# Shaping a minibinder for a peptidyl-prolyl cis-trans isomerase

The target is a peptidyl-prolyl cis-trans isomerase: MKSSLLILLLAASLIAQADDTVPAHPQVMLETTEGNILLELDGRRAPLTVTQVLKLIDDGYYDGTVFHRVIPGFMIQGGGYDRDLKPREPAGGIPNESGNGLPNLRGTVAMAREESPHTAVAQFFINVADNKSLNPQSNRWGYTVFGYVIDGMDVVDKIAEMPTAPAGPFAQDVPVSPVIITKAYRP

The starting minibinder is: MTWGEKAIEDLESMGPEELREDERAVRLVYEAFKKNVDDEDDEDDIQRERQLEEILDEIERRLR

The predicted pose of the binder on its target:
């Protein structure tokens, strides 16, 4: 029996139904163990992505997730694993909005995904450098930028430079001291 | 080479079921872009819309 196909169809239906009410420029506060990061999202250019992320925030999904992968000079990535590095993401995928005109520049927030382009669910990363290789022109589909840091880029930079080691299922790049999103909310 | 031209090249390796799934996702992106971004006064956004249309047209062509 092919139960995974049913799950994908349900996820796609929910995303499509929510899209017509997306705010143009919603804000999100990430309270972390290293300090606060304030994001402004672009619901005009990434409406499907912003709809999904705001629903996850309103459901409390990100609370207790970590930045599990940090690479100095590149990005910090989180939202997929709890503090014990157990996966949290549900099945599904958001249609890829990387062609929206928002490049992966320092301070932008974008969706992590698997190799297939329409597989982002909840994991995101914050660019600490201009990462043009993540844009669709240097990659078949790119990584969808859906917002940017408006306050707390110094916190992002601090996280990016923290010591890392292998941990849990990850061979490298895990902060030795966990960086926990204690609360994500719309201020 | 633009993003749209690169995406069309990727379609060459897809079977019919993959093409139908890809068409559904790309159509959602296209419809959301048209609804939420005013493309008639911005040449770059006009081009982004055209690139999505080209991808959809090519998928439909291959599904025939």
């Amino acid at each position: 029996m092919k139960s995974s196909l049913l799950i994908l169809l349900l996820a796609a239906s929910l995303i499509a139904q929510a899209d017509d009410t997306v705010p143009a420029h919603p804000q999100v506060m990430l309270e972390t163990t290293e300090g606060n990061i304030l994001l402004e999202l672009d619901g005009r250019r990434a409406p499907l992505t912003v709809t999904q992320v705001l629903k996850l925030i309103d459901d409390g999904y990100y609370d207790g997730t970590v930045f599990h992968r940090v690479i100095p000079g590149f990005m910090i990535q989180g939202g997929g694993y709890d503090r014990d590095l157990k996966p949290r993401e549900p099945a599904g995928g958001i249609p890829n909005e990387s062609g929206n005109g928002l490049p992966n520049l320092r301070g932008t927030v974008a969706m992590a995904r698997e190799e297939s382009p329409h597989t982002a669910v909840a994991q995101f990363f914050i660019n600490v450098a201009d990462n043009k290789s993540l844009n669709p022109q240097s990659n078949r589909w790119g990584y969808t930028v859906f917002g940017y840091v408006i306050d707390g880029m110094d916190v992002v930079d601090k996280i990016a430079e923290m010591p890392t080691a292998p941990a849990g299922p990850f061979a490298q790049d895990v902060p030795v001291s966990p960086v926990i999103i204690t609360k994500a909310y719309r201020p | 080479m633009t993003w749209g031209e690169k995406a069309i090249e990727d379609l060459e390796s897809m079977g019919p079921e993959e093409l139908r799934e890809d068409e559904r996702a790309v159509r959602l992106v296209y419809e959301a872009f048209k609804k939420n971004v005013d493309d008639e006064d911005d040449e770059d956004d006009i081009q982004r819309e055209r690139q999505l249309e080209e991808i959809l047209d090519e998928i439909e062509r291959r599904l025939r």

Every structure and binding outcome described here comes from computation, and none has been measured.

## Helix 2 and its neighbors

What happens if we change K to A at position 35 of the binder? The mutant is predicted to bind more weakly, so we keep the starting design. The lysine, in helix 2, only grazes the target's D19 and D20, and alanine makes no lasting contact. A positive charge near two acidic residues may be useful even without close contact.

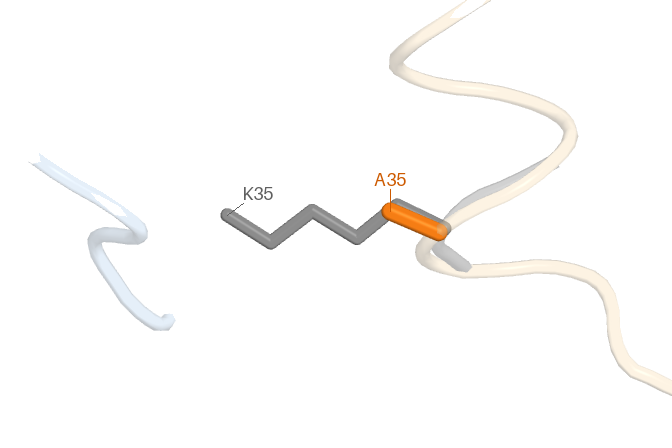
K to A at position 35, with the old side chain gray and the new one orange; target residues, blue in close-ups, are too distant to appear here. Here and below, any dashes link polar atoms that lie close in one sampled model; the text counts only contacts that most of the models share.

Suppose we change K to I at position 35 and V to L at position 37, in the following loop? Predicted affinity falls sharply. The original valine rests against the target's R45, but the mutant cannot be placed reliably, so we have no new contacts to explain the loss.

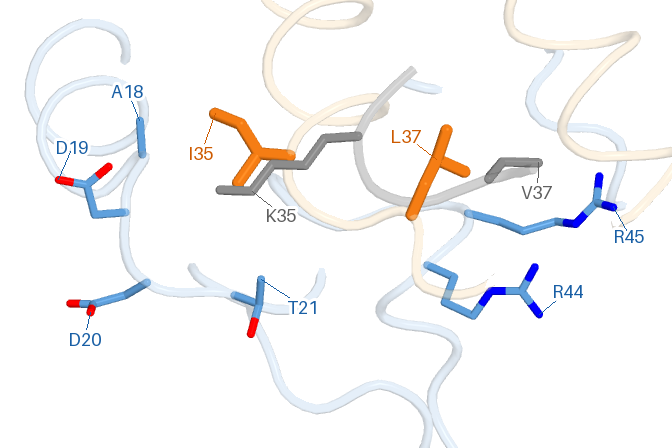
K to I at position 35 and V to L at position 37, with target residues including D19, D20, R44 and R45.

How about V to D at position 37, with E to A at position 60 in helix 3? The calculation strongly disfavors the pair. Aspartate might seem a natural partner for the target's R45, and the binder's E60 has no stable contact to lose. Yet no dependable binding arrangement emerges, and we cannot separate the two effects.

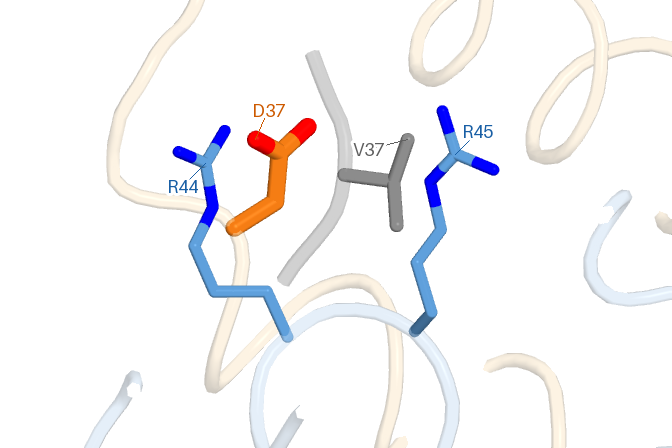
V to D at position 37, with the target's R44 and R45.

What do you expect from D to H at position 10, in helix 1, together with N to Q at position 36, in helix 2? Computed binding goes up, and this becomes the best design so far.

The aspartate only skims the target's R140 and W141. Histidine lies against S138, N139 and R140 and hydrogen-bonds to the backbone of N139, while its own backbone bonds to that of S138. At position 36, glutamine keeps asparagine's contacts with the target's R44 and P47, adds T21, V22 and G43, and hydrogen-bonds to the backbone of V22. Its extra methylene plausibly supplies the reach. Other contacts shift too, with the binder's D22 gaining a hydrogen bond to the target's W141, so neither mutation can take sole credit.

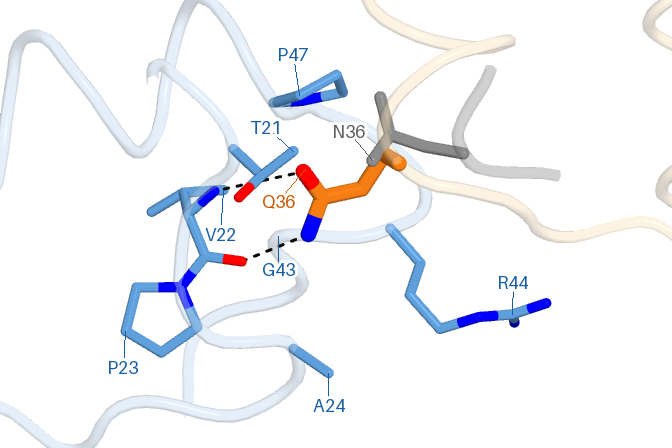
N to Q at position 36, with target residues including T21, V22, G43, R44 and P47.

At those same sites, what about H to N at position 10 and Q to R at position 36? The predicted effect is strongly negative, so H10 and Q36 stay. Both hydrogen-bond to the target's backbone, which may demand particular side-chain shapes, though the mutant's placement is too uncertain to confirm this.

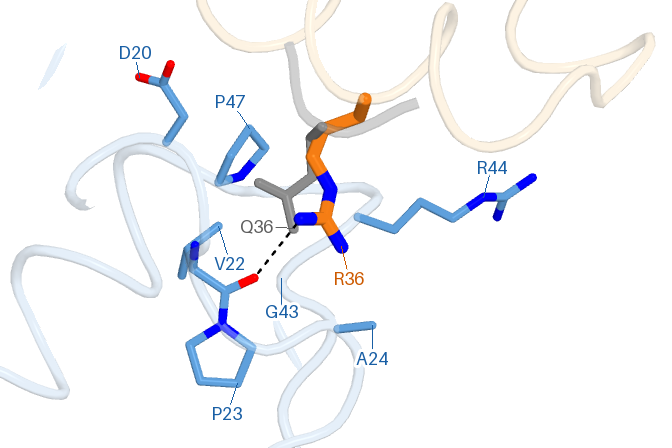
Q to R at position 36, with target residues including D20, V22, R44 and P47.

## The face of helix 2

How does the binder respond to D to H at position 22 and V to L at position 29? Predicted affinity falls, and both are dropped. Histidine keeps aspartate's hydrogen bond to the target's H118 but loses the one to W141. Leucine retains valine's contacts with the target's P95 and E97 and adds N96 and W141. Farther away, the binder's E40 gains a salt bridge to the target's R44, while its E9 and H10 lose hold of the target's S138. The new contacts apparently do not repay what is lost.

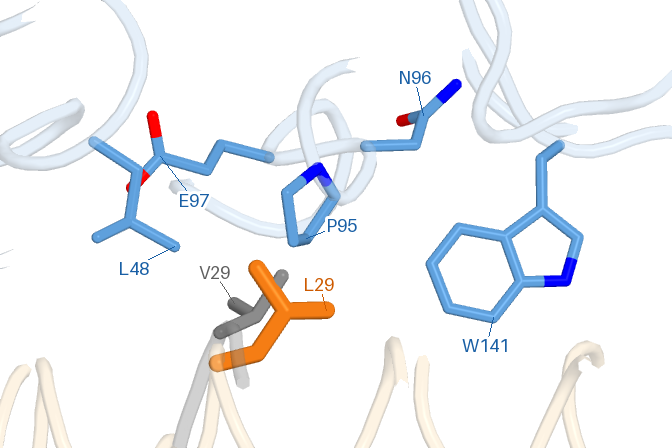
V to L at position 29, with the target's L48, P95, N96, E97 and W141.

And L to V at position 28, combined with K to H at position 35? Computed binding goes down steeply, so neither is kept. Valine still meets the target's P95, as leucine does, and adds L48, although the binder's A32 loses the target's P47. In the best design so far, K35 forms a salt bridge with the target's D20, which the shorter, mostly neutral histidine hardly reaches. Losing that charge pair is a plausible cause, consistent with the alanine mutant.

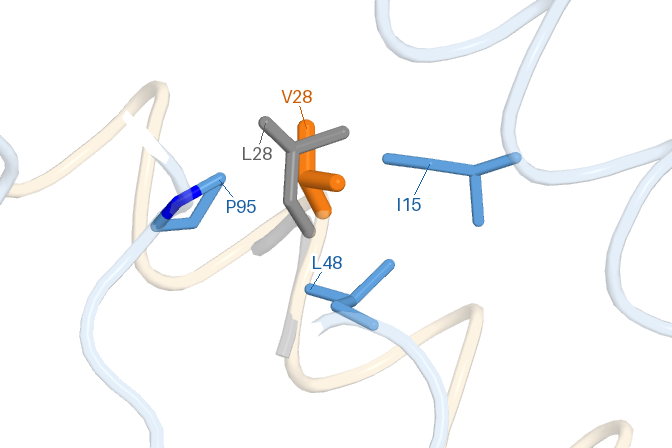
L to V at position 28, with the target's I15, L48 and P95.

What if we change D to E at position 22 and A to R at position 25? This mutant is predicted to bind far more weakly and is set aside. The binder's D22 hydrogen-bonds to the target's H118 and W141, and its A25 nestles against the target's P95 and H118. Longer side chains may crowd this patch, but there is no trustworthy model of the mutant complex to check.

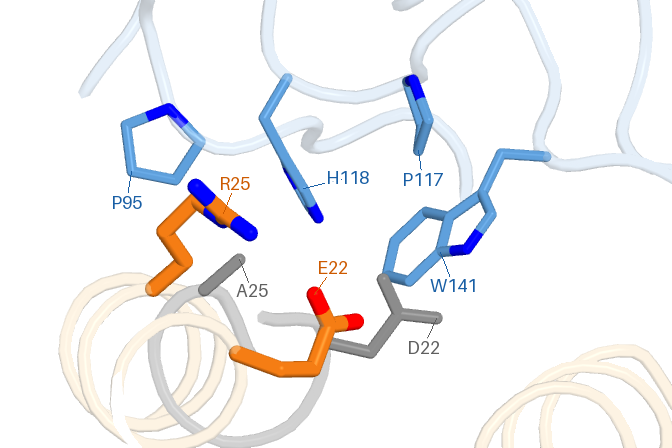
D to E at position 22 and A to R at position 25, with the target's P95, P117, H118 and W141.

## Helices 1 and 3

Where do E to W at position 9, in helix 1, and D to S at position 44, in helix 3, take us? They are heavily disfavored by the calculation. Serine gains a hydrogen bond to the target's R45, which aspartate only brushes. However, tryptophan gives up glutamate's hydrogen bond to the target's S138, and the neighboring binder residue H10 loses packing against S138 and R140. Disturbing this polar patch probably outweighs the gain.

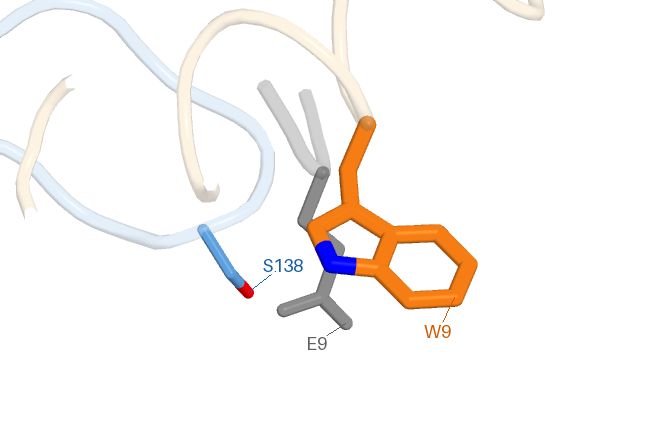
E to W at position 9, with the target's S138.

What follows from A to M at position 7 and E to K at position 12, both in helix 1? Predicted affinity rises, and we carry both forward. Alanine has no lasting contact, whereas methionine reaches the target's W141, a flexible nonpolar chain meeting an aromatic ring. Position 12 makes no steady contact either way. Methionine is thus the likelier contributor, although the charge reversal could act at a distance.

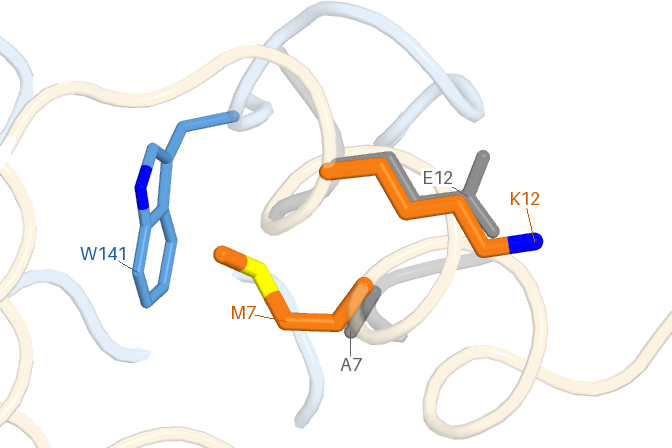
A to M at position 7 and E to K at position 12, with the target's W141.

One turn earlier, what does W to S at position 3 do? Computed binding goes down, so tryptophan stays. Its broad ring spans the target's G99, P136 and W141, while serine touches only P136. The binder's K6 and M7 pick up contacts with P136, but these seem not to replace the lost coverage.

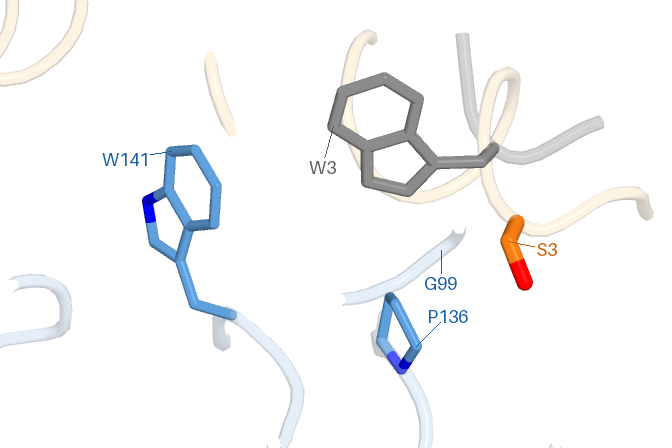
W to S at position 3, with the target's G99, P136 and W141.

Over in helix 3, how does R to Y at position 48 fare? The mutant is predicted to bind more tightly and becomes the best design so far. Tyrosine keeps arginine's contacts with the target's R45 and N100 and adds G99. That same R45 also gains a backbone hydrogen bond with the binder's D44 and a salt bridge with its D45. A neutral ring likely fits this surface while removing repulsion between two arginines.

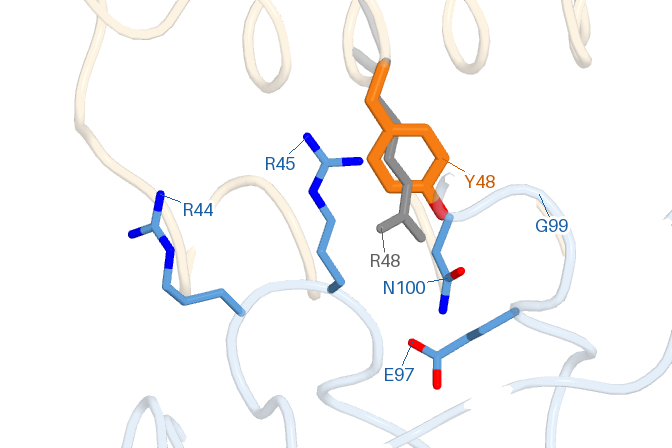
R to Y at position 48, with the target's R44, R45, E97, G99 and N100.

What would you guess for Y to T at position 48, along with V to Q at position 37 in the loop? Predicted affinity falls a long way, and we keep Y48 and V37. The small threonine retains only a glancing contact with the target's G99, and glutamine loses valine's contact with the target's R44. The binder's H10 and D44 also lose hydrogen bonds. Reduced packing at either mutated site could be responsible.

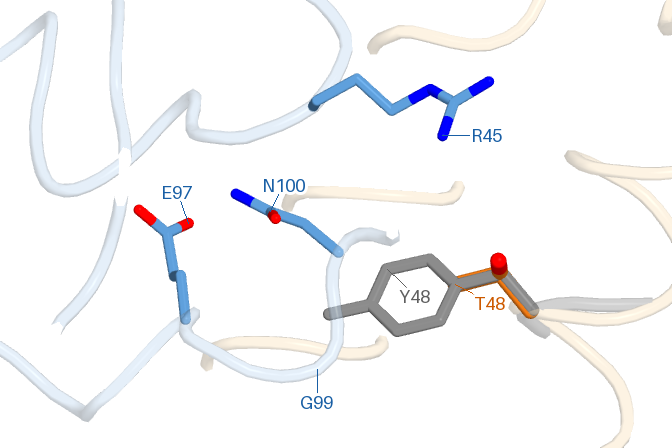
Y to T at position 48, with the target's R45, E97, G99 and N100.

## Around the rim

What is the effect of K to L at position 6, in helix 1? Computed binding is essentially unchanged, and lysine stays. Both side chains lie against the target's Q137 and S138, suggesting that this contact does not need a charge.

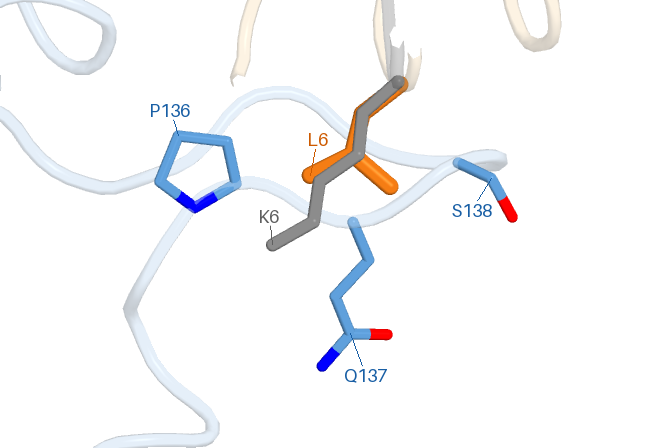
K to L at position 6, with the target's P136, Q137 and S138.

And R to K at position 27, in helix 2? The predicted effect is about neutral, so arginine remains. The charge is preserved, and neither residue makes a stable contact with the target.

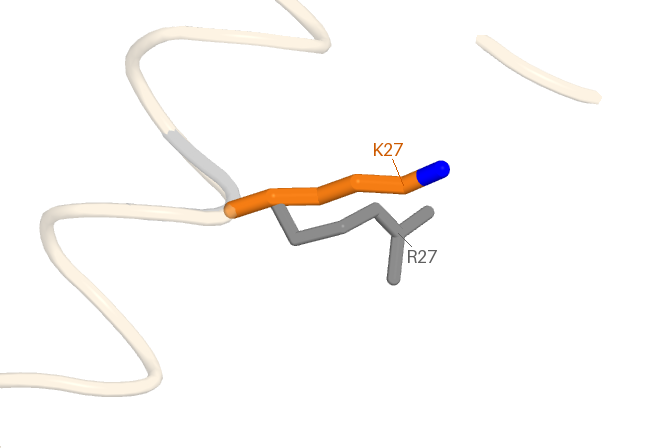
R to K at position 27, with no target residue near enough to show.

## The whole interface

The best design overall carries H10, Q36, M7, K12 and Y48, and is predicted to bind far more tightly than the starting design: MTWGEKMIEHLKSMGPEELREDERAVRLVYEAFKKQVDDEDDEDDIQYERQLEEILDEIERRLR

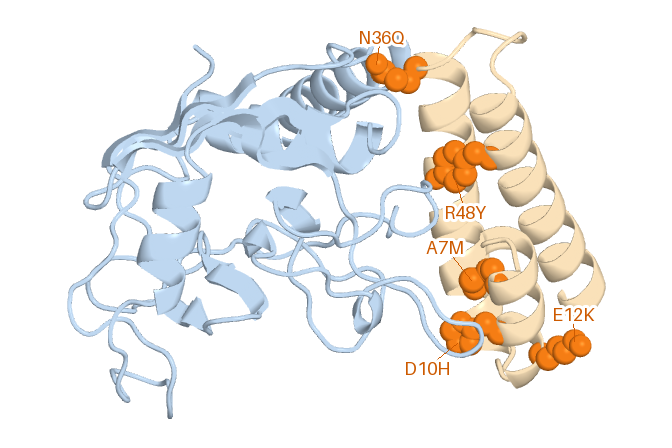
The final complex, with the target pale blue, the binder pale orange and side chains that differ from the start as orange spheres.

So what does this target want? In helix 1, the predictions favor large nonpolar side chains, W3 and probably M7, against the target's W141, with polar E9 and H10 beside the target's S138. In helix 2, they favor D22 hydrogen-bonding to the target's H118 and W141, a compact nonpolar face of A25, V26, L28, V29 and A32, and Q36 reaching the target's backbone. Near the target's R44 and R45, they favor the binder's V37, acidic D45 and aromatic Y48.

The calculations argue against shrinking W3, stripping the lysine from position 35, or placing arginine at position 48. They also disfavor the replacements tried at positions 9, 22, 25 and 37, though that evidence comes only from paired mutations.